Interviewer: The target is the ECF RNA polymerase sigma-E factor from Myxococcota: MKGAGPSLPSDFELLDRWRADDQDAGNQLFQRHLDSVYQFFESKLGGDEVGDLVQRTFLACVRSRDVFRKQSSFRTYMFAIARNELYSFFRRKVGSPIDFELRSAVDLGTSPSVAAARGQRQVALIEALRSLAVDQQLILELHYWEDFDAGELGEVLGIDRTTARTRLHRARKQLRVELERRGHGSWSEP

The starting minibinder is: SIEEQLERIRELVRMLNRRATPSQRRVLEEMKERYEREFRRGEITIAEAKFLLPLLLLYEDVEEA

Folding the sequences together gives this model.
Amino acid sequence: MKGAGPSLPSDFELLDRWRADDQDAGNQLFQRHLDSVYQFFESKLGGDEVGDLVQRTFLACVRSRDVFRKQSSFRTYMFAIARNELYSFFRRKVGSPIDFELRSAVDLGTSPSVAAARGQRQVALIEALRSLAVDQQLILELHYWEDFDAGELGEVLGIDRTTARTRLHRARKQLRVELERRGHGSWSEP
Amino acid sequence: SIEEQLERIRELVRMLNRRATPSQRRVLEEMKERYEREFRRGEITIAEAKFLLPLLLLYEDVEEA
Repeated sequence: MKGAGPSLPSDFELLDRWRADDQDAGNQLFQRHLDSVYQFFESKLGGDEVGDLVQRTFLACVRSRDVFRKQSSFRTYMFAIARNELYSFFRRKVGSPIDFELRSAVDLGTSPSVAAARGQRQVALIEALRSLAVDQQLILELHYWEDFDAGELGEVLGIDRTTARTRLHRARKQLRVELERRGHGSWSEP
Repeated sequence: SIEEQLERIRELVRMLNRRATPSQRRVLEEMKERYEREFRRGEITIAEAKFLLPLLLLYEDVEEA
């Protein structure tokens, strides 16, 4: 017999509790997803705004009570909101319309967050990702680090599965081209 | 502990291997061992290894298509 303690609550259970003023549930949900959301913003923005956007994302998850159906995963819901917060940030920064299928984080004037211990390969990858259109950076990061499949990518981006698959393929090729241009065509070599 | 942190790398590689081709698995195992050695020497963090390892599927996946 598996001697598990109480089963861990689902993300949706914690969200429902949080919406009902259960602060412990809110803290649990926040701690569970903090690193993923922080990384999502950090890769596109410089340091000072990341914490605010993380907090805005979780607050929006709570405040959007009536628009979310529990049929989607919490993670796709959360990252759809994070994407909207990212777009809002860039629109405020730029003050004019932005085509996120064409403009990169570099084009939009953000500086990368620099950690003292980052290695050359990680820096090169971040720089390459930031030079792609924001939507290409998003789809690659969600696929590779959040393990989203084409359907889940479609949920986050508001596009169908076939379109998401095509965009992922194109983004993957663009990242490879950019890494090769920067002299990083193989990660298996010393 | 160091061994607990190394197990996080191993766990990630096991997850990636579930969707990897045989060629990709070979590269993943080689890079797992390399990153474990670099971590022991203080030359890479676990966060960096977790950031870099999934992208190995990018290059080998494209070349096998």

Designer: All structures and binding outcomes here are computational predictions, not experimental measurements.

Interviewer: What does E48Q+L52E do to the binder?

Designer: It ranks far higher and becomes the template. The starting design has no reliable placement on the target, but now its third helix settles with Q48 against target A116 and R118. Binder E52 forms a salt bridge with target R118 and a hydrogen bond to Q122. Leucine can make neither, so the acid is plausibly well placed, though the two edits share the credit.

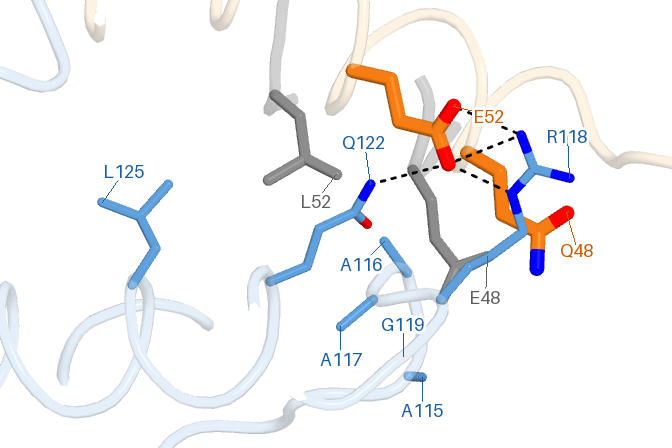
E48Q+L52E near target A116, R118 and Q122, with old side chains gray, new ones orange and target residues blue. Dashes in these pictures mark polar contacts in a single prediction; the text follows the consensus of the predictions, so the two can differ.

Interviewer: How about R19N+Q48H+E52R?

Designer: That is a much poorer predicted binder, with no dependable pose. In the template, binder R19 hydrogen-bonds to target H143 and pairs with D147. Asparagine gives up that charge, while E52R puts a positive group where target R118 had a negative partner. Either could hurt, as could Q48H.

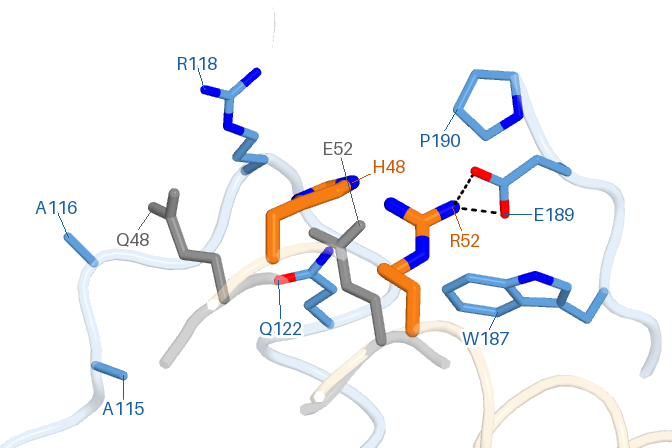
Q48H+E52R with target A116, R118 and Q122.

Interviewer: And R19T+L56R?

Designer: It ranks far lower, and its placement is uncertain. Threonine cannot keep binder R19's salt bridge to target D147, a likely cost. Binder L56 has no consistent target contact to lose, but an arginine there may bring trouble of its own.

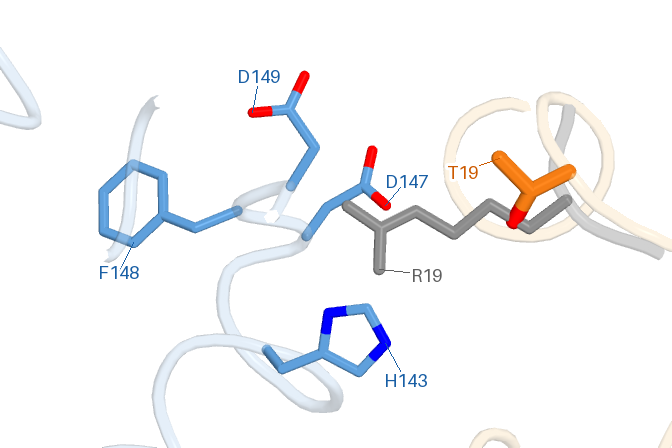
R19T laid onto the earlier design's pose, beside target H143 and D147.

Interviewer: What happens with L55K+L57V+L58F?

Designer: It underperforms badly in silico and has no convincing pose. These third-helix leucines together cover target L125, Y144, W145 and L175. Introducing a charge, a shorter branch and a bulky ring at once probably spoils the fit to that hydrophobic patch.

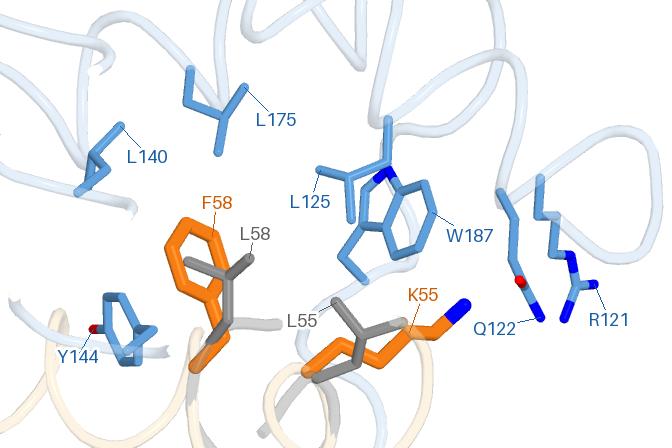
L55K+L58F with target L125, Y144 and L175.

Interviewer: What does A65L give?

Designer: A better predicted binder, and the new template. The binder's terminal residue keeps its contacts with target R172 and K173 and its backbone hydrogen bond to R176, and now also rests against R176. Arginine and lysine have long hydrocarbon stems, which leucine presumably covers better than alanine does.

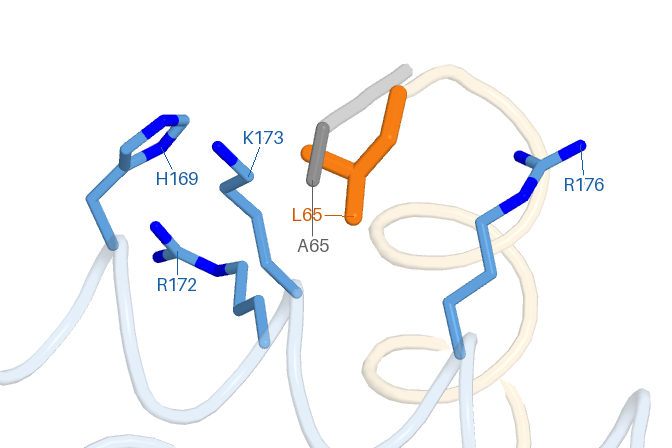
A65L beside target R172, K173 and R176.

Interviewer: How does V27F+E52Y fare?

Designer: It ranks lower. Binder Y52 lies against target R118 and Q122, but the salt bridge is gone, as is binder Q48's hydrogen bond to the target A116 backbone. Neither residue at binder position 27 makes lasting contact, so I suspect the lost charge, though this step doesn't isolate it.

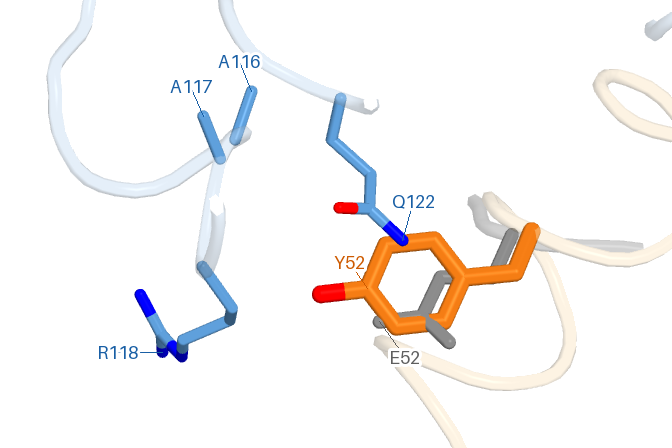
E52Y beside target R118 and Q122.

Interviewer: And Y59E?

Designer: We expect a weaker binder. Binder Y59 sits against target L125 and W187 and hydrogen-bonds to the W187 backbone. Glutamate still touches both, bonds to W187 and also reaches target R121. My inference is that a charged group is a poor substitute for a ring between those hydrophobic neighbors.

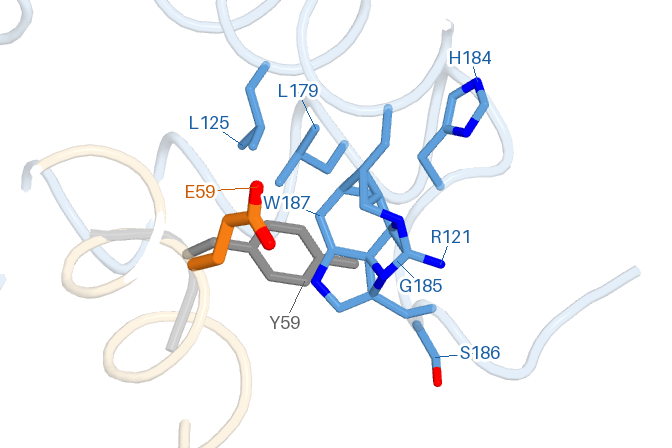
Y59E among target R121, L125 and W187.

Interviewer: What about K50E+L56W+E63Q?

Designer: It outperforms the template in silico and replaces it. Binder position 63 trades a backbone hydrogen bond to target R176 for a hydrogen bond to S186 and contact with W187. Binder position 50 only grazes target W145 before and after, and position 56 still has no regular partner. The visible change is at 63, but any of the three edits could supply the gain.

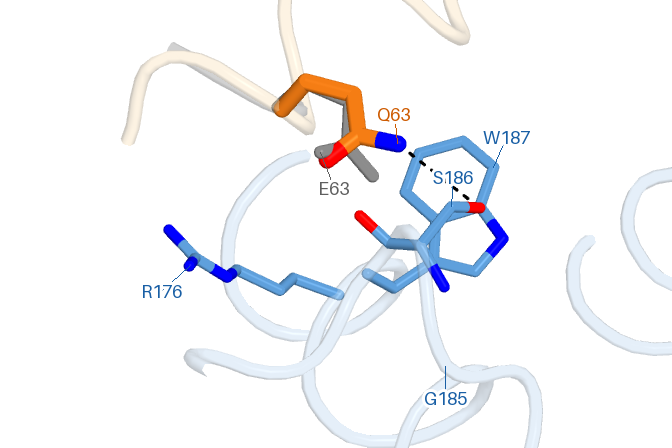
E63Q with target R176, S186 and W187.

Interviewer: Where does Q48Y+Y59T land?

Designer: Far lower in the ranking, without a trustworthy pose. It removes the binder glutamine that bonds to the target A116 backbone, and the ring that spans target R121, L125 and W187. Threonine is probably too short to cover that surface, though the harm could come from either edit.

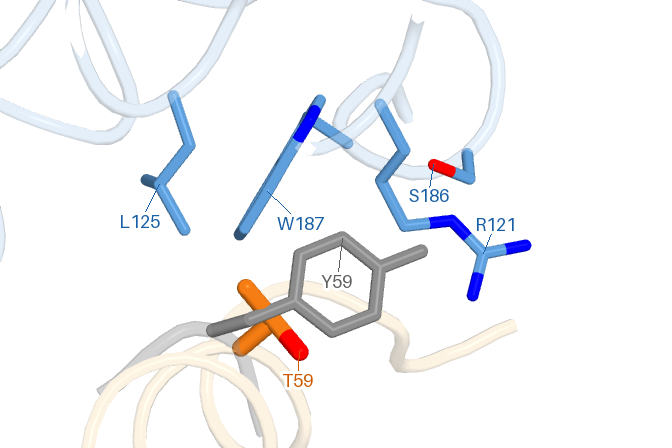
Y59T laid onto the earlier design's pose, near target R121, L125 and W187.

Interviewer: What comes of L16W?

Designer: A poorer predicted binder. In the binder's first helix, L16 only brushes target Y144, whereas tryptophan presses against it. Meanwhile, binder R19, L58 and Y59 lose packing against target H143, W145 and R121, respectively. The larger ring may win its contact by nudging the rest of the interface.

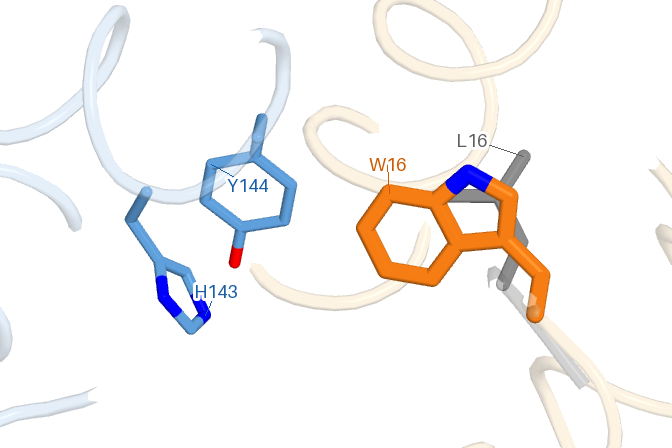
L16W beside target H143 and Y144.

Interviewer: And L55Y+D61E?

Designer: That variant is expected to bind much more weakly. Binder Y55 keeps leucine's contacts with target Q122, L125 and W145 and adds R121 and W187. Binder E61 keeps the hydrogen bond to target Y144 and gains a salt bridge with R172. Those gains don't explain the drop. However, binder Y59 loses its hold on target R121 and L125, so the new tyrosine may be crowding it out.

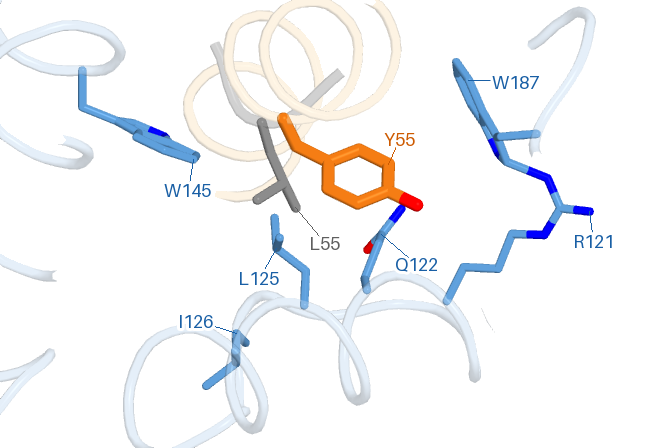
L55Y among target R121, L125, W145 and W187.

Interviewer: How does P54Y+V62E do?

Designer: It ranks far lower, with no clear binding arrangement. In the template, binder P54 fits against target Y144 and W145, and binder V62 nestles among target R172, L175, R176 and W187. Tyrosine may be too large for the first site, and burying glutamate in the second may be costly despite the nearby arginines.

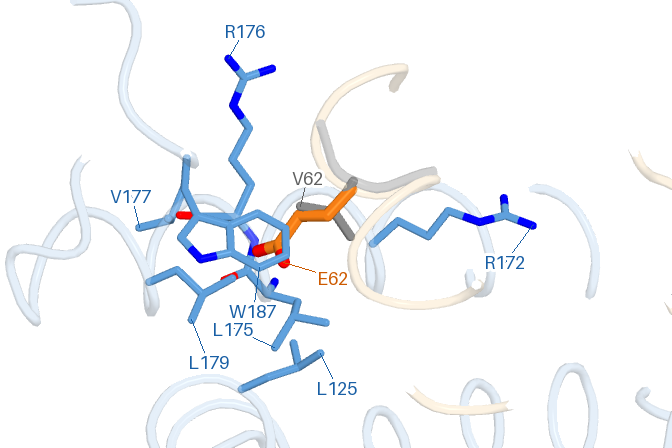
V62E laid onto the earlier design's pose, among target R172, L175, R176 and W187.

Interviewer: What about R19E+F51Y+L55F?

Designer: It underperforms in silico. Binder E19 loses arginine's links to target H143 and D147, as one might expect of an acid facing another acid. Binder Y51 stays on target A116 and W145 but swaps I126 for Q39, while binder F55 picks up target I126. The charge reversal is my main suspect, though the ring edits may contribute.

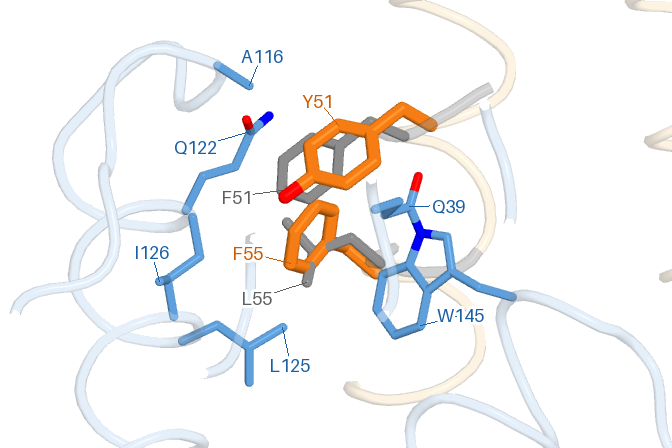
F51Y+L55F with target Q39, A116, I126 and W145.

Interviewer: And E52Q+D61M?

Designer: The result is a much poorer predicted binder. Binder Q52 still touches target R118 and Q122 and bonds to the A116 backbone, but cannot form the salt bridge. Binder M61 stays against target Y144 without aspartate's hydrogen bond. This suggests that occupying these sites is not enough, and that one or both acids matter.

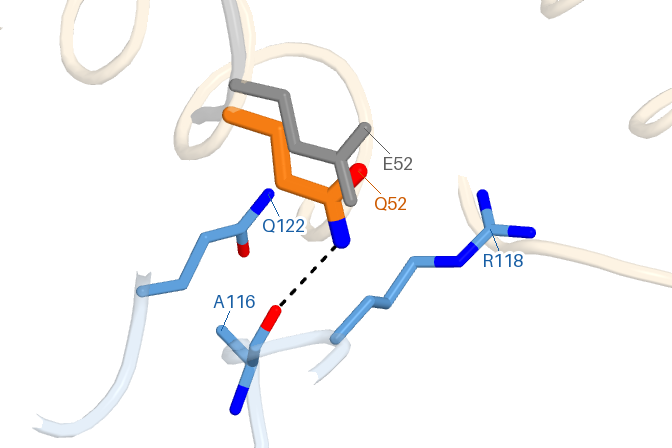
E52Q near target A116, R118 and Q122.

Interviewer: What does Y35F do?

Designer: It ranks about the same, so the template stays. Either ring on the binder's second helix only skims target R118, and the hydroxyl appears dispensable.

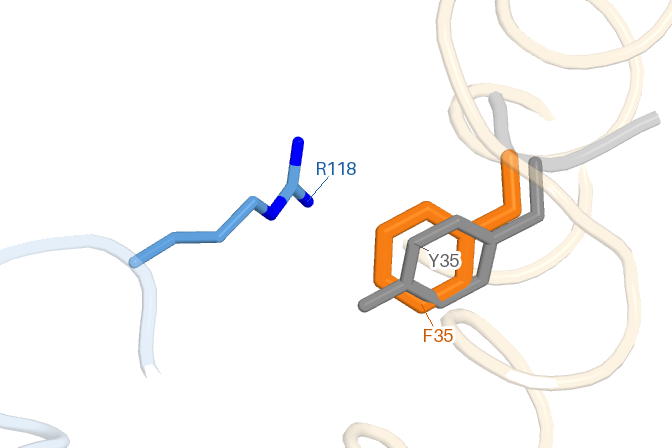
Y35F with target R118.

Interviewer: How about R34P+Q63M?

Designer: Predicted binding is essentially unchanged, and neither edit is kept. Proline removes a binder positive charge near target R118, while binder M63 exchanges contacts with target S186 and W187 for a backbone hydrogen bond to R176. Any relief from repulsion might be offset by proline's strain on a helix.

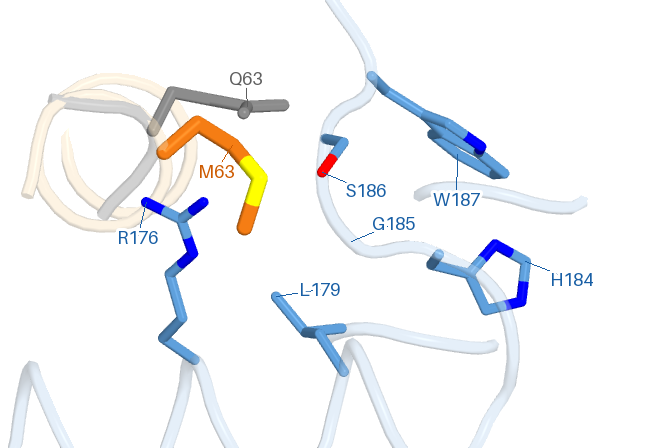
Q63M near target R176, S186 and W187.

Interviewer: What happens with P54Y alone?

Designer: It ranks far lower. Tyrosine keeps contact with target W145 but loses Y144. The binder's first helix suffers too: M15 and R18 let go of target D147, and binder R19 no longer leans on target H143. The bulky ring probably pries this region apart. So P54Y is harmful by itself, which leaves the effect of V62E unresolved.

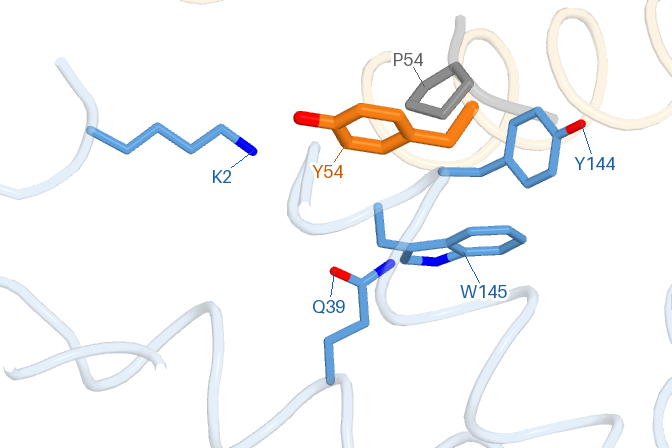
P54Y beside target Y144 and W145.

Interviewer: And Q63M alone?

Designer: It performs on a par with the template in silico and is not carried forward. Again the contacts with target S186 and W187 give way to a backbone bond to R176. Glutamine's particular contacts therefore seem optional, a reason not to credit them for the gain from K50E+L56W+E63Q.

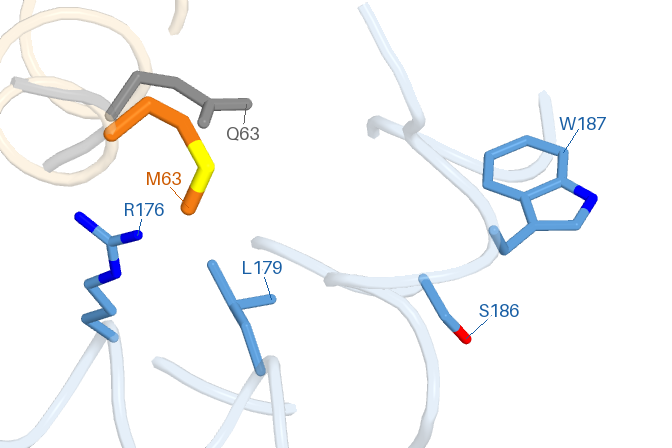
Q63M with target R176, L179, S186 and W187.

Interviewer: Which design comes out best overall?

Designer: The one carrying E48Q+K50E+L52E+L56W+E63Q+A65L, which ranks far above the start and has a confidently predicted interface: SIEEQLERIRELVRMLNRRATPSQRRVLEEMKERYEREFRRGEITIAQAEFELPLWLLYEDVQEL

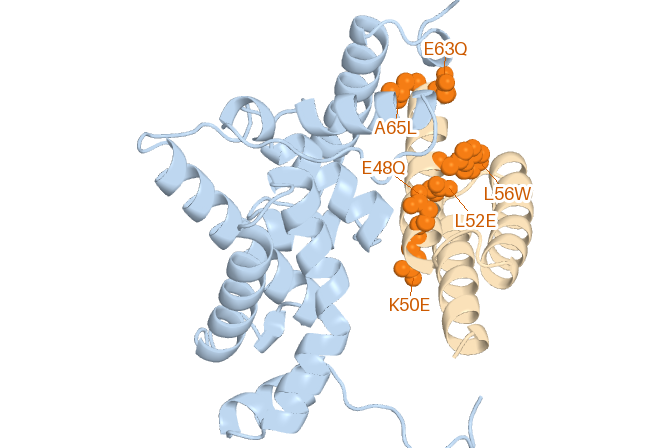
The final complex, with the target pale blue, the binder pale orange and side chains that differ from the start as orange spheres.

Interviewer: So what does this target want from a binder?

Designer: The predictions favor a closely fitted hydrophobic face on the binder's third helix. F51, P54, L55, L57, L58, Y59 and V62 cover the target surface around L125, Y144, W145, L175 and W187. Single edits support compact proline at 54 and an aromatic ring at 59, while the case for the others rests on contacts and combined edits.

Around that face, they favor a binder acid at 52 for target R118, glutamine at 48 for the target A116 backbone, arginine at 19 for target H143 and D147, and aspartate at 61 for target Y144, all inferred from combined edits. At binder position 65, leucine is preferred to alanine against the target's basic side chains. Binder position 35 tolerates phenylalanine, and 63 tolerates methionine.

The predictions disfavor removing or reversing the charges at binder positions 19 and 52, putting charges into the hydrophobic face, and adding large rings at 16, 54 and probably 55. An extra contact seems to be worth little when it displaces those already in place.